Interviewer: The target is a Rap1a immunity protein domain-containing protein from Pseudomonas.

Target sequence: MIKRIGLIALVSLLSCGQALADGHNLLMACKMIGQKIPTDDYSAFESGLCIGLVQGVRQTLVAYADLLPKEQRICVSPAVNNKDSVRIVVNYLEAHPNQLYLPETTLAIQAHREAFFCK

Starting nanobody, numbered sequentially: QVKLQQSGGGLVQPGGSLRLSCAASESLSNIIFMGWYRQAPGNQRELVATINSKGSTFYADSVKGRFTISRDNAKNTVYLQMNNLEPGDTAVYYCNLFISVSSSSGADYWGQGTQVTVSS

Predicted structure:
Amino acid sequence: MIKRIGLIALVSLLSCGQALADGHNLLMACKMIGQKIPTDDYSAFESGLCIGLVQGVRQTLVAYADLLPKEQRICVSPAVNNKDSVRIVVNYLEAHPNQLYLPETTLAIQAHREAFFCK
Amino acid sequence: QVKLQQSGGGLVQPGGSLRLSCAASESLSNIIFMGWYRQAPGNQRELVATINSKGSTFYADSVKGRFTISRDNAKNTVYLQMNNLEPGDTAVYYCNLFISVSSSSGADYWGQGTQVTVSS
Repeated sequence: MIKRIGLIALVSLLSCGQALADGHNLLMACKMIGQKIPTDDYSAFESGLCIGLVQGVRQTLVAYADLLPKEQRICVSPAVNNKDSVRIVVNYLEAHPNQLYLPETTLAIQAHREAFFCK
Repeated sequence: QVKLQQSGGGLVQPGGSLRLSCAASESLSNIIFMGWYRQAPGNQRELVATINSKGSTFYADSVKGRFTISRDNAKNTVYLQMNNLEPGDTAVYYCNLFISVSSSSGADYWGQGTQVTVSS
């Protein structure tokens, strides 16, 4: 009984990203970019969410770098455009399929830190 | 000031291989990442491959499985091994180093560019 309740709560905690969009959602939305012109508002909406999330995470990490521990800061070259950033995030998600249950923002942050950490 | 010298381009037939090199003028312990970009006439520059200080790599979808980025820290050199080349790989290739300037910023350094031409 207690373990069953704890398992349900643990599964819900492990699935916290399903109450919030998770890595599966981020991967599907971001891989759609550059494929074809969406034929409905939902496909266009999902593409916009991908670009907006990726850029928003990047800009927030840069804007608040001084409030972050050194190892959590990112340094991103202006030569890396939005399309490149999306492809870098997709590459990270595809390399970590067992982490896709995590929230999409957590995974976007991890992807940026992996690619662009400051030394 | 860091200077980058590129070498290794040229003309090759489809299916052939080339290795691009990019040597930095000094030891670079503060590199955030190194990369290769390419630009074909009439197109925007595109990112081809990167490698960071931890050795993690990224490849554009169009080159994944055919191109390999690597680095030799002792020689301050980054390489791009290009196998199974296609006409679509024809471009000027630029190496790039992004170097830490402060705890939250960096600076880009670019090589002079190397022409790669894939044609029969």

Designer: Every structure and effect on binding here is computed, not measured in a laboratory.

Interviewer: Does the nanobody's F58E/F98H variant lose affinity?

Designer: Yes, a large loss is predicted, with no reliable docking. Originally, F58 in CDR2 rests against target R87, I88 and N91, and F98 in CDR3 against target C75, V76 and S77. More polar replacements may spoil either patch.

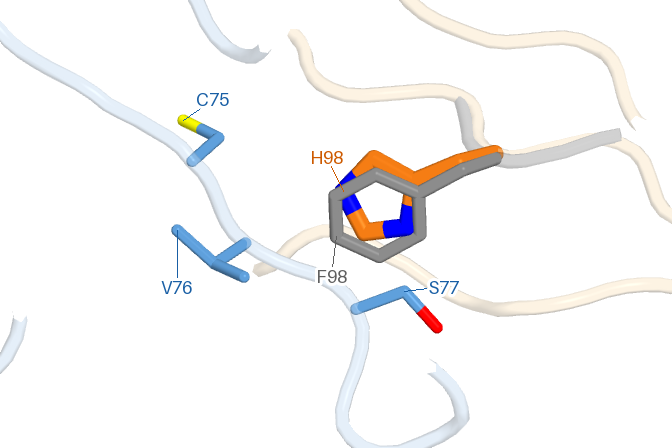
F98H overlaid on the earlier pose beside target C75, V76 and S77, with the old side chain gray, the new orange and target residues blue. The close-ups each come from a single predicted structure, whose polar contacts are dashed; the text counts only contacts that most of the models share.

Interviewer: I31V would impair recognition. True?

Designer: Not true; predicted recognition improves, making this the running best. Either CDR1 side chain only grazes target K119, while binder N52 gains contact with target F117. The smaller valine may help indirectly.

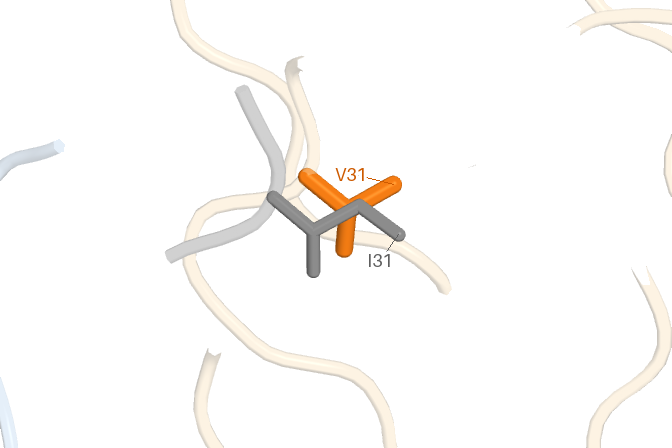
I31V, with no target residue close enough to draw.

Interviewer: Is F33L/S53T/S104G an upgrade?

Designer: No, a predicted downgrade. In CDR1, leucine keeps target F116 but loses S77 and V80. The other substitutions shed faint contacts, and binder N52 trades packing on target F117 for a hydrogen bond to A115's backbone. No single cause stands out.

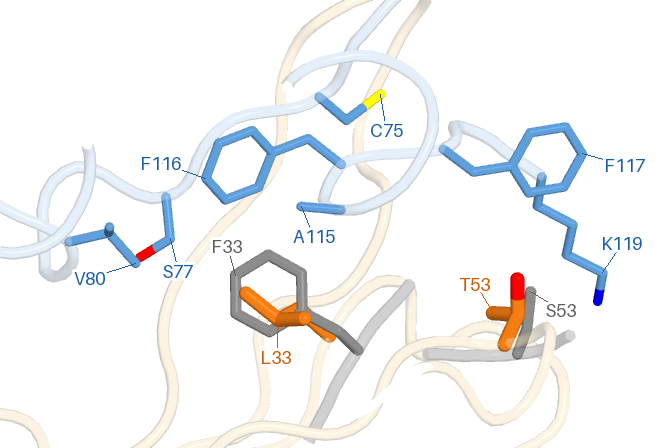
F33L and S53T with target S77, V80, F116, F117 and K119.

Interviewer: Evaluate K54R/S100E: better binder, worse or equivalent?

Designer: Equivalent in the model, so neither is kept. Arginine in CDR2 lies against target F117 as lysine did, and the CDR3 glutamate only brushes target K119.

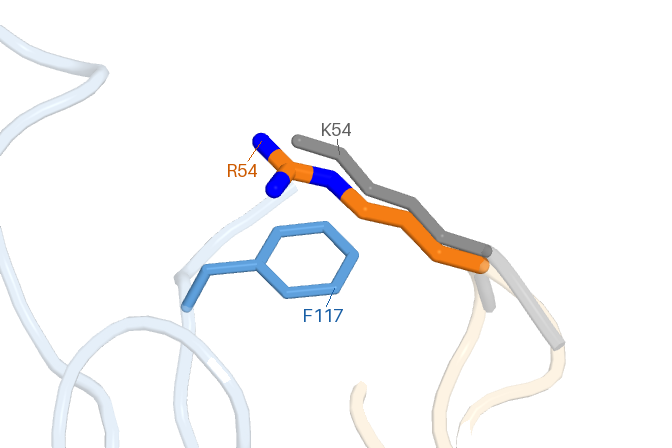
K54R beside target F117.

Interviewer: What happens to binding with F58Q/S104M?

Designer: It is predicted to fall sharply. Glutamine hydrogen-bonds to target N91 but stops packing against R87, and binder D61 loses its salt bridge to that arginine. Binder S56 also releases target E114. Methionine's packing against target A65, D66 and R73 apparently cannot compensate.

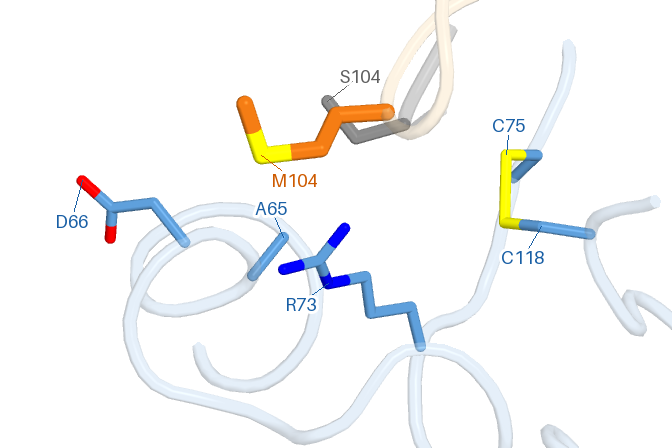
S104M with target A65, D66 and R73.

Interviewer: Does the S104K variant lose affinity?

Designer: No, predicted affinity is preserved, and the running best stands. The CDR3 serine made only glancing contacts, whereas lysine packs against target A65 and forms a salt bridge with D66. Exposure to water may make that charge pair worth little.

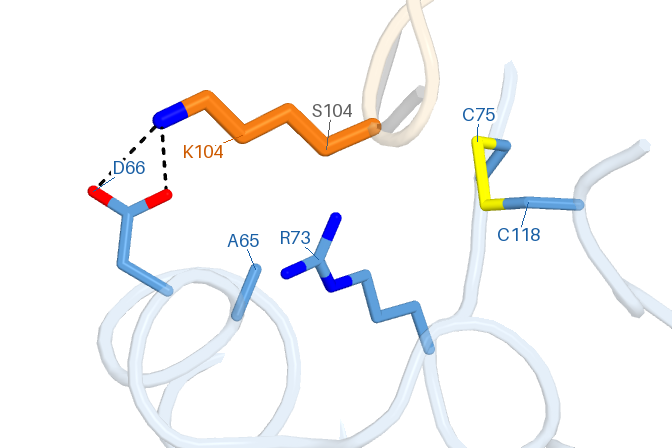
S104K with target A65 and D66.

Interviewer: I32T/S56Y/F58L would impair recognition. True?

Designer: True, according to the prediction. Threonine loosens CDR1's hold on target C75, tyrosine exchanges a hydrogen bond to target E114 for packing, and leucine no longer reaches target N91. Any of these could contribute.

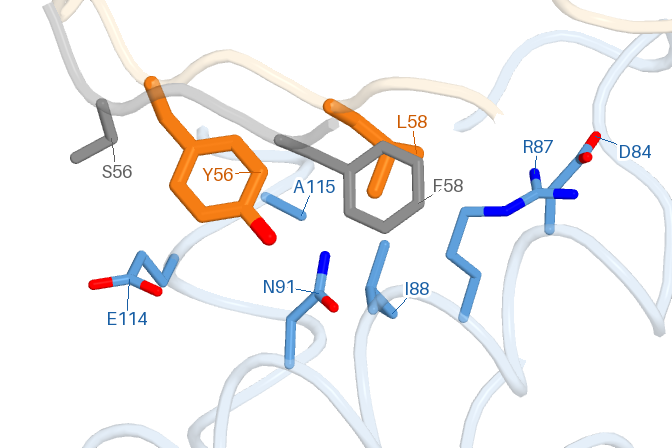
F58L and S56Y with target R87, I88, N91, E114 and A115.

Interviewer: Is V31D/F58K/S105W an upgrade?

Designer: No, a steep predicted downgrade, without a dependable pose. Binder V31 and S105 had only skimmed target K119 and C75. Lysine replaces a well-packed ring with positive charge near target R87, a plausible but unisolated cause.

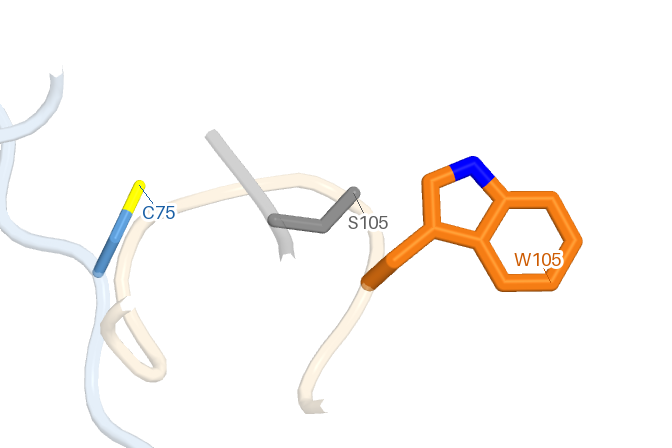
S105W overlaid on the earlier pose beside target C75.

Interviewer: Evaluate F58Y: better, worse or equivalent?

Designer: Computed to be equivalent, so phenylalanine stays. Tyrosine covers the same target residues, R87, I88 and N91, suggesting that the flat ring does the work and the hydroxyl adds little.

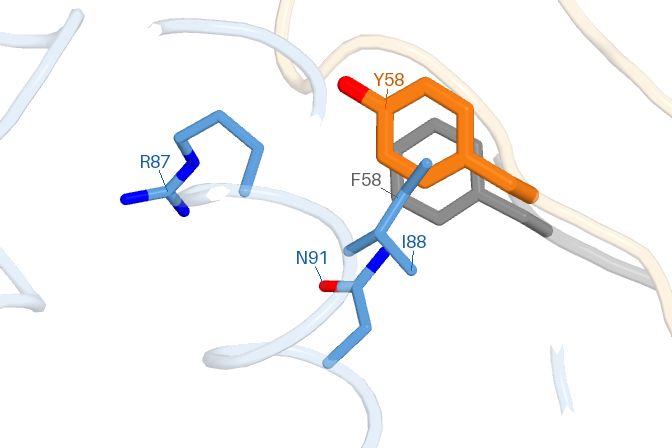
F58Y with target R87, I88 and N91.

Interviewer: What happens to binding with K54D/D108S?

Designer: It is expected to drop steeply, and no trustworthy pose emerges. Lysine's long chain had lain against target F117, and D108 in CDR3 had hydrogen-bonded to target S77. The shorter replacements may forfeit both.

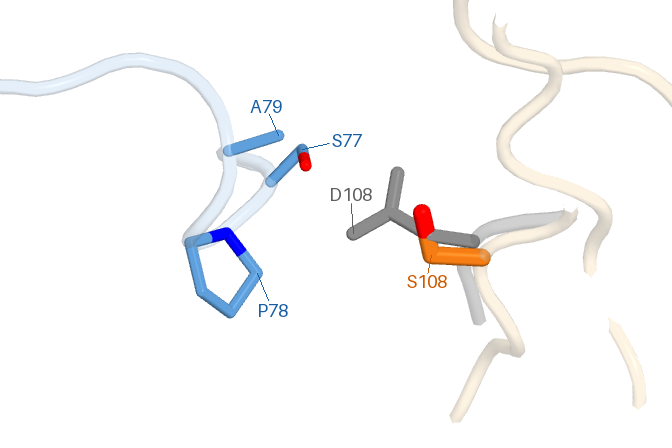
D108S overlaid on the earlier pose near target S77, P78 and A79.

Interviewer: Does the F98L variant lose affinity?

Designer: Yes, heavily in the prediction; this substitution alone leaves the docking uncertain. Leucine is still hydrophobic, so target C75, V76 and S77 seem to need a broad, flat partner.

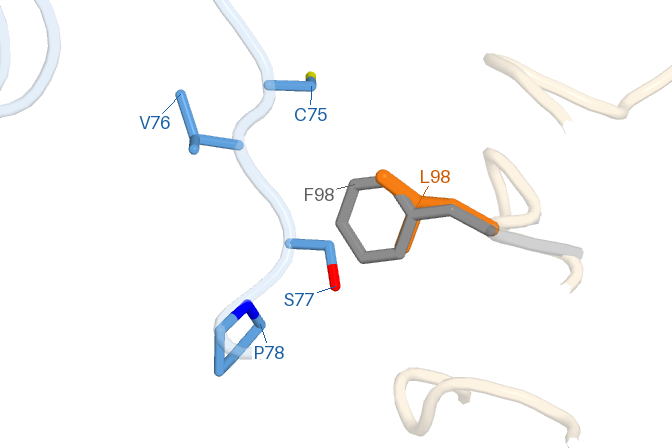
F98L overlaid on the earlier pose beside target C75, V76 and S77.

Interviewer: M34A/K54R/S56T would impair recognition. True?

Designer: Not true; modelled recognition improves, and this becomes the running best. Threonine keeps the hydrogen bond to target E114 and adds packing, perhaps through its methyl group. Arginine stays on target F117, and binder position 34 has no stable target contact either way. Binder N52 gains a hydrogen bond to target A115's backbone, and binder S53 settles against target K119. The credit cannot be divided.

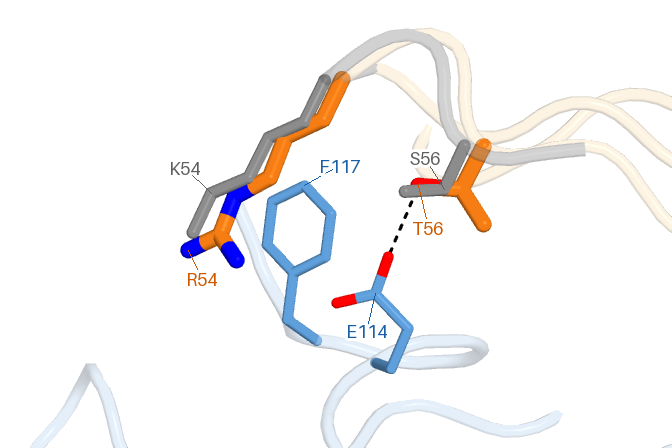
S56T and K54R with target E114 and F117.

Interviewer: Is F58M/D108W an upgrade?

Designer: No, a major predicted downgrade, with no convincing placement. Flexible methionine replaces the ring against target R87, I88 and N91, while bulky tryptophan replaces the hydrogen-bonding partner of target S77. Either could be responsible.

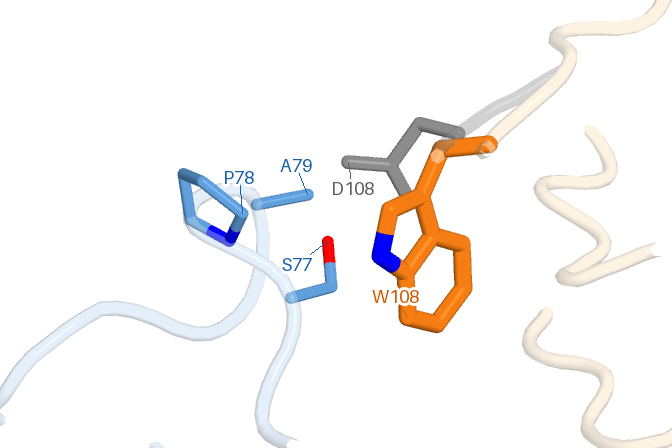
D108W overlaid on the earlier pose near target S77, P78 and A79.

Interviewer: Evaluate N30T/F98Y/S103A: better, worse or equivalent?

Designer: Equivalent by prediction, so none is carried forward. Tyrosine preserves the ring's packing and adds a hydrogen bond to target V76's backbone, while alanine gives up one to target R73. These may cancel. Binder position 30 still just grazes target K119.

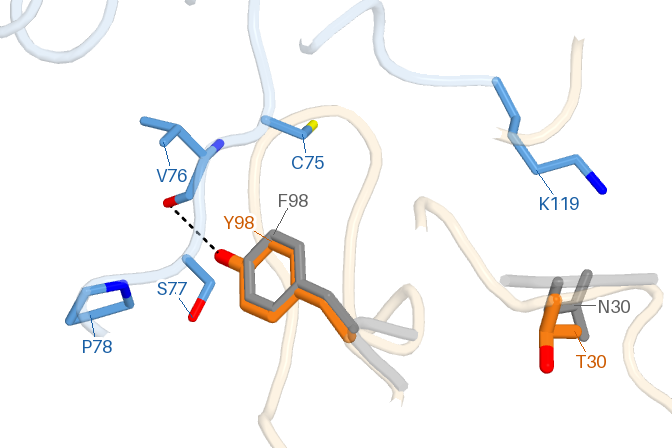
F98Y and N30T with target C75, V76, S77 and K119.

Interviewer: What happens to binding with S29D/F33M?

Designer: It is predicted to rise, giving a new running best. Aspartate keeps the backbone hydrogen bond to target K119, and its charge may suit that lysine. Methionine retains target F116 but loses S77 and V80, as leucine did, so the contacts don't explain the gain.

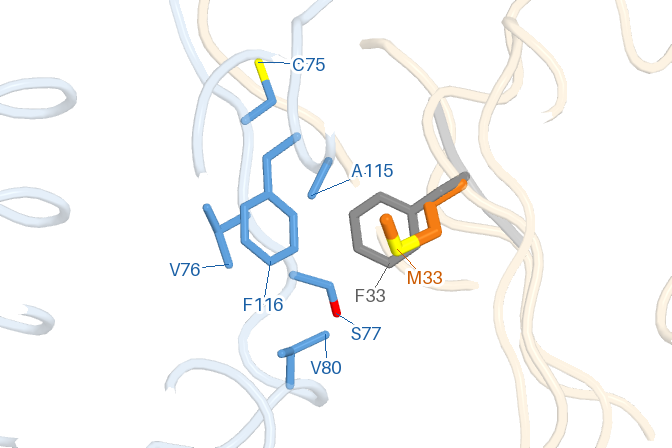
F33M with target S77, V80 and F116.

Interviewer: Does the F58G/S103K/D108F variant lose affinity?

Designer: Yes, the predicted loss is large and the pose unresolved. Glycine removes the ring against target I88, lysine puts positive charge where serine hydrogen-bonded to target R73, and phenylalanine cannot replace aspartate's bond to target S77.

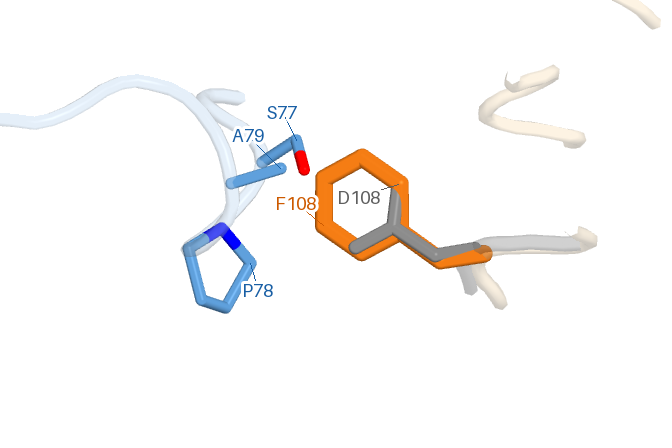
D108F overlaid on the earlier pose near target S77, P78 and A79.

Interviewer: I32R/D108G would impair recognition. True?

Designer: True, severely so in the model. Arginine keeps target C75 and hydrogen-bonds to C118's backbone, but leaves K119, which also loses its bond to binder D29. Glycine abandons target S77. Even a new salt bridge from binder R54 to target E114 brings no rescue.

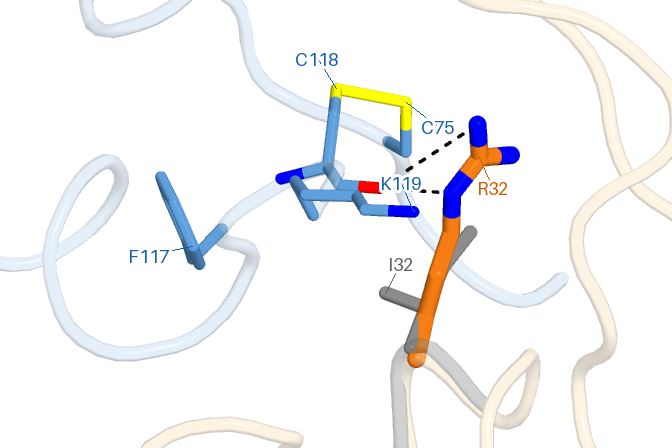
I32R with target C75, C118 and K119.

Interviewer: Is S53D/F58L/F98W an upgrade?

Designer: No, a large predicted downgrade, lacking a credible pose. Aspartate replaces the serine against target K119, leucine removes the ring beside target I88, and tryptophan may be too large against target C75, V76 and S77. Their effects are inseparable here.

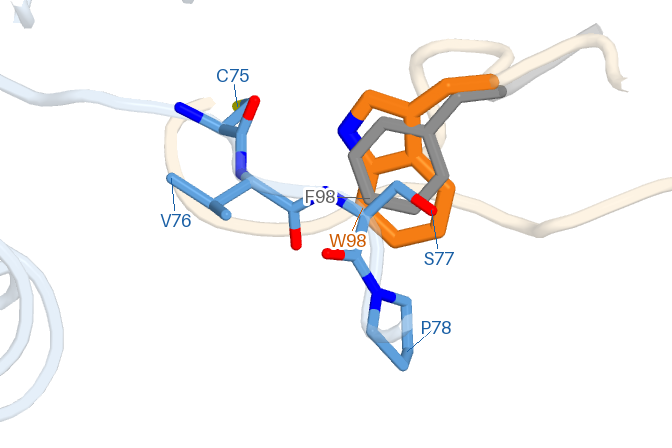
F98W with target C75, V76 and S77.

Interviewer: Which design is best overall?

Designer: The one carrying S29D/I31V/F33M/M34A/K54R/S56T. It is predicted to bind far better than the start, with a confidently modelled interface.

Final sequence: QVKLQQSGGGLVQPGGSLRLSCAASESLDNVIMAGWYRQAPGNQRELVATINSRGTTFYADSVKGRFTISRDNAKNTVYLQMNNLEPGDTAVYYCNLFISVSSSSGADYWGQGTQVTVSS

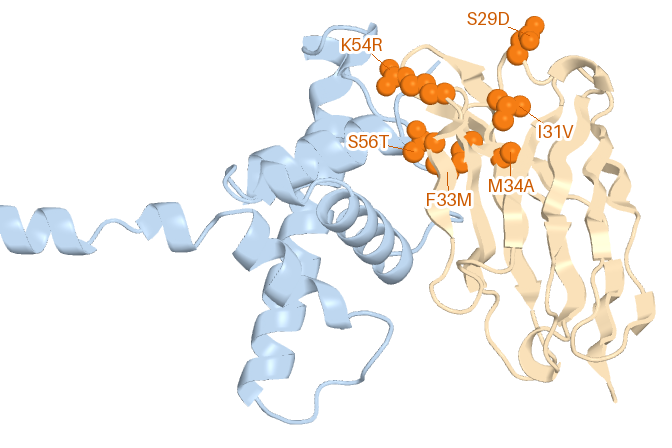
The final complex, target pale blue and binder pale orange, with side chains that differ from the start as orange spheres.

Interviewer: What does this target want from a binder?

Designer: The predictions favor phenylalanine or tyrosine at binder 58, against target R87, I88 and N91, and at binder 98, against target C75, V76 and S77. They also favor keeping binder D108 for its hydrogen bond to target S77. Every variant removing that aspartate or the ring at 58 fares worse, though always alongside other substitutions.

Along the target's E114 to K119 stretch, the favored binder has small hydrogen-bonding residues at 52 and 56, a long basic side chain at 54, and hydrophobic ones at 32 and 33. Its framework places Y37 and W110 against target A79, L47 against target D84, and D61 opposite target R87.

The predictions argue against swapping either ring for an aliphatic or charged side chain, and against sacrificing these core contacts for new salt bridges, which do not by themselves ensure a better design.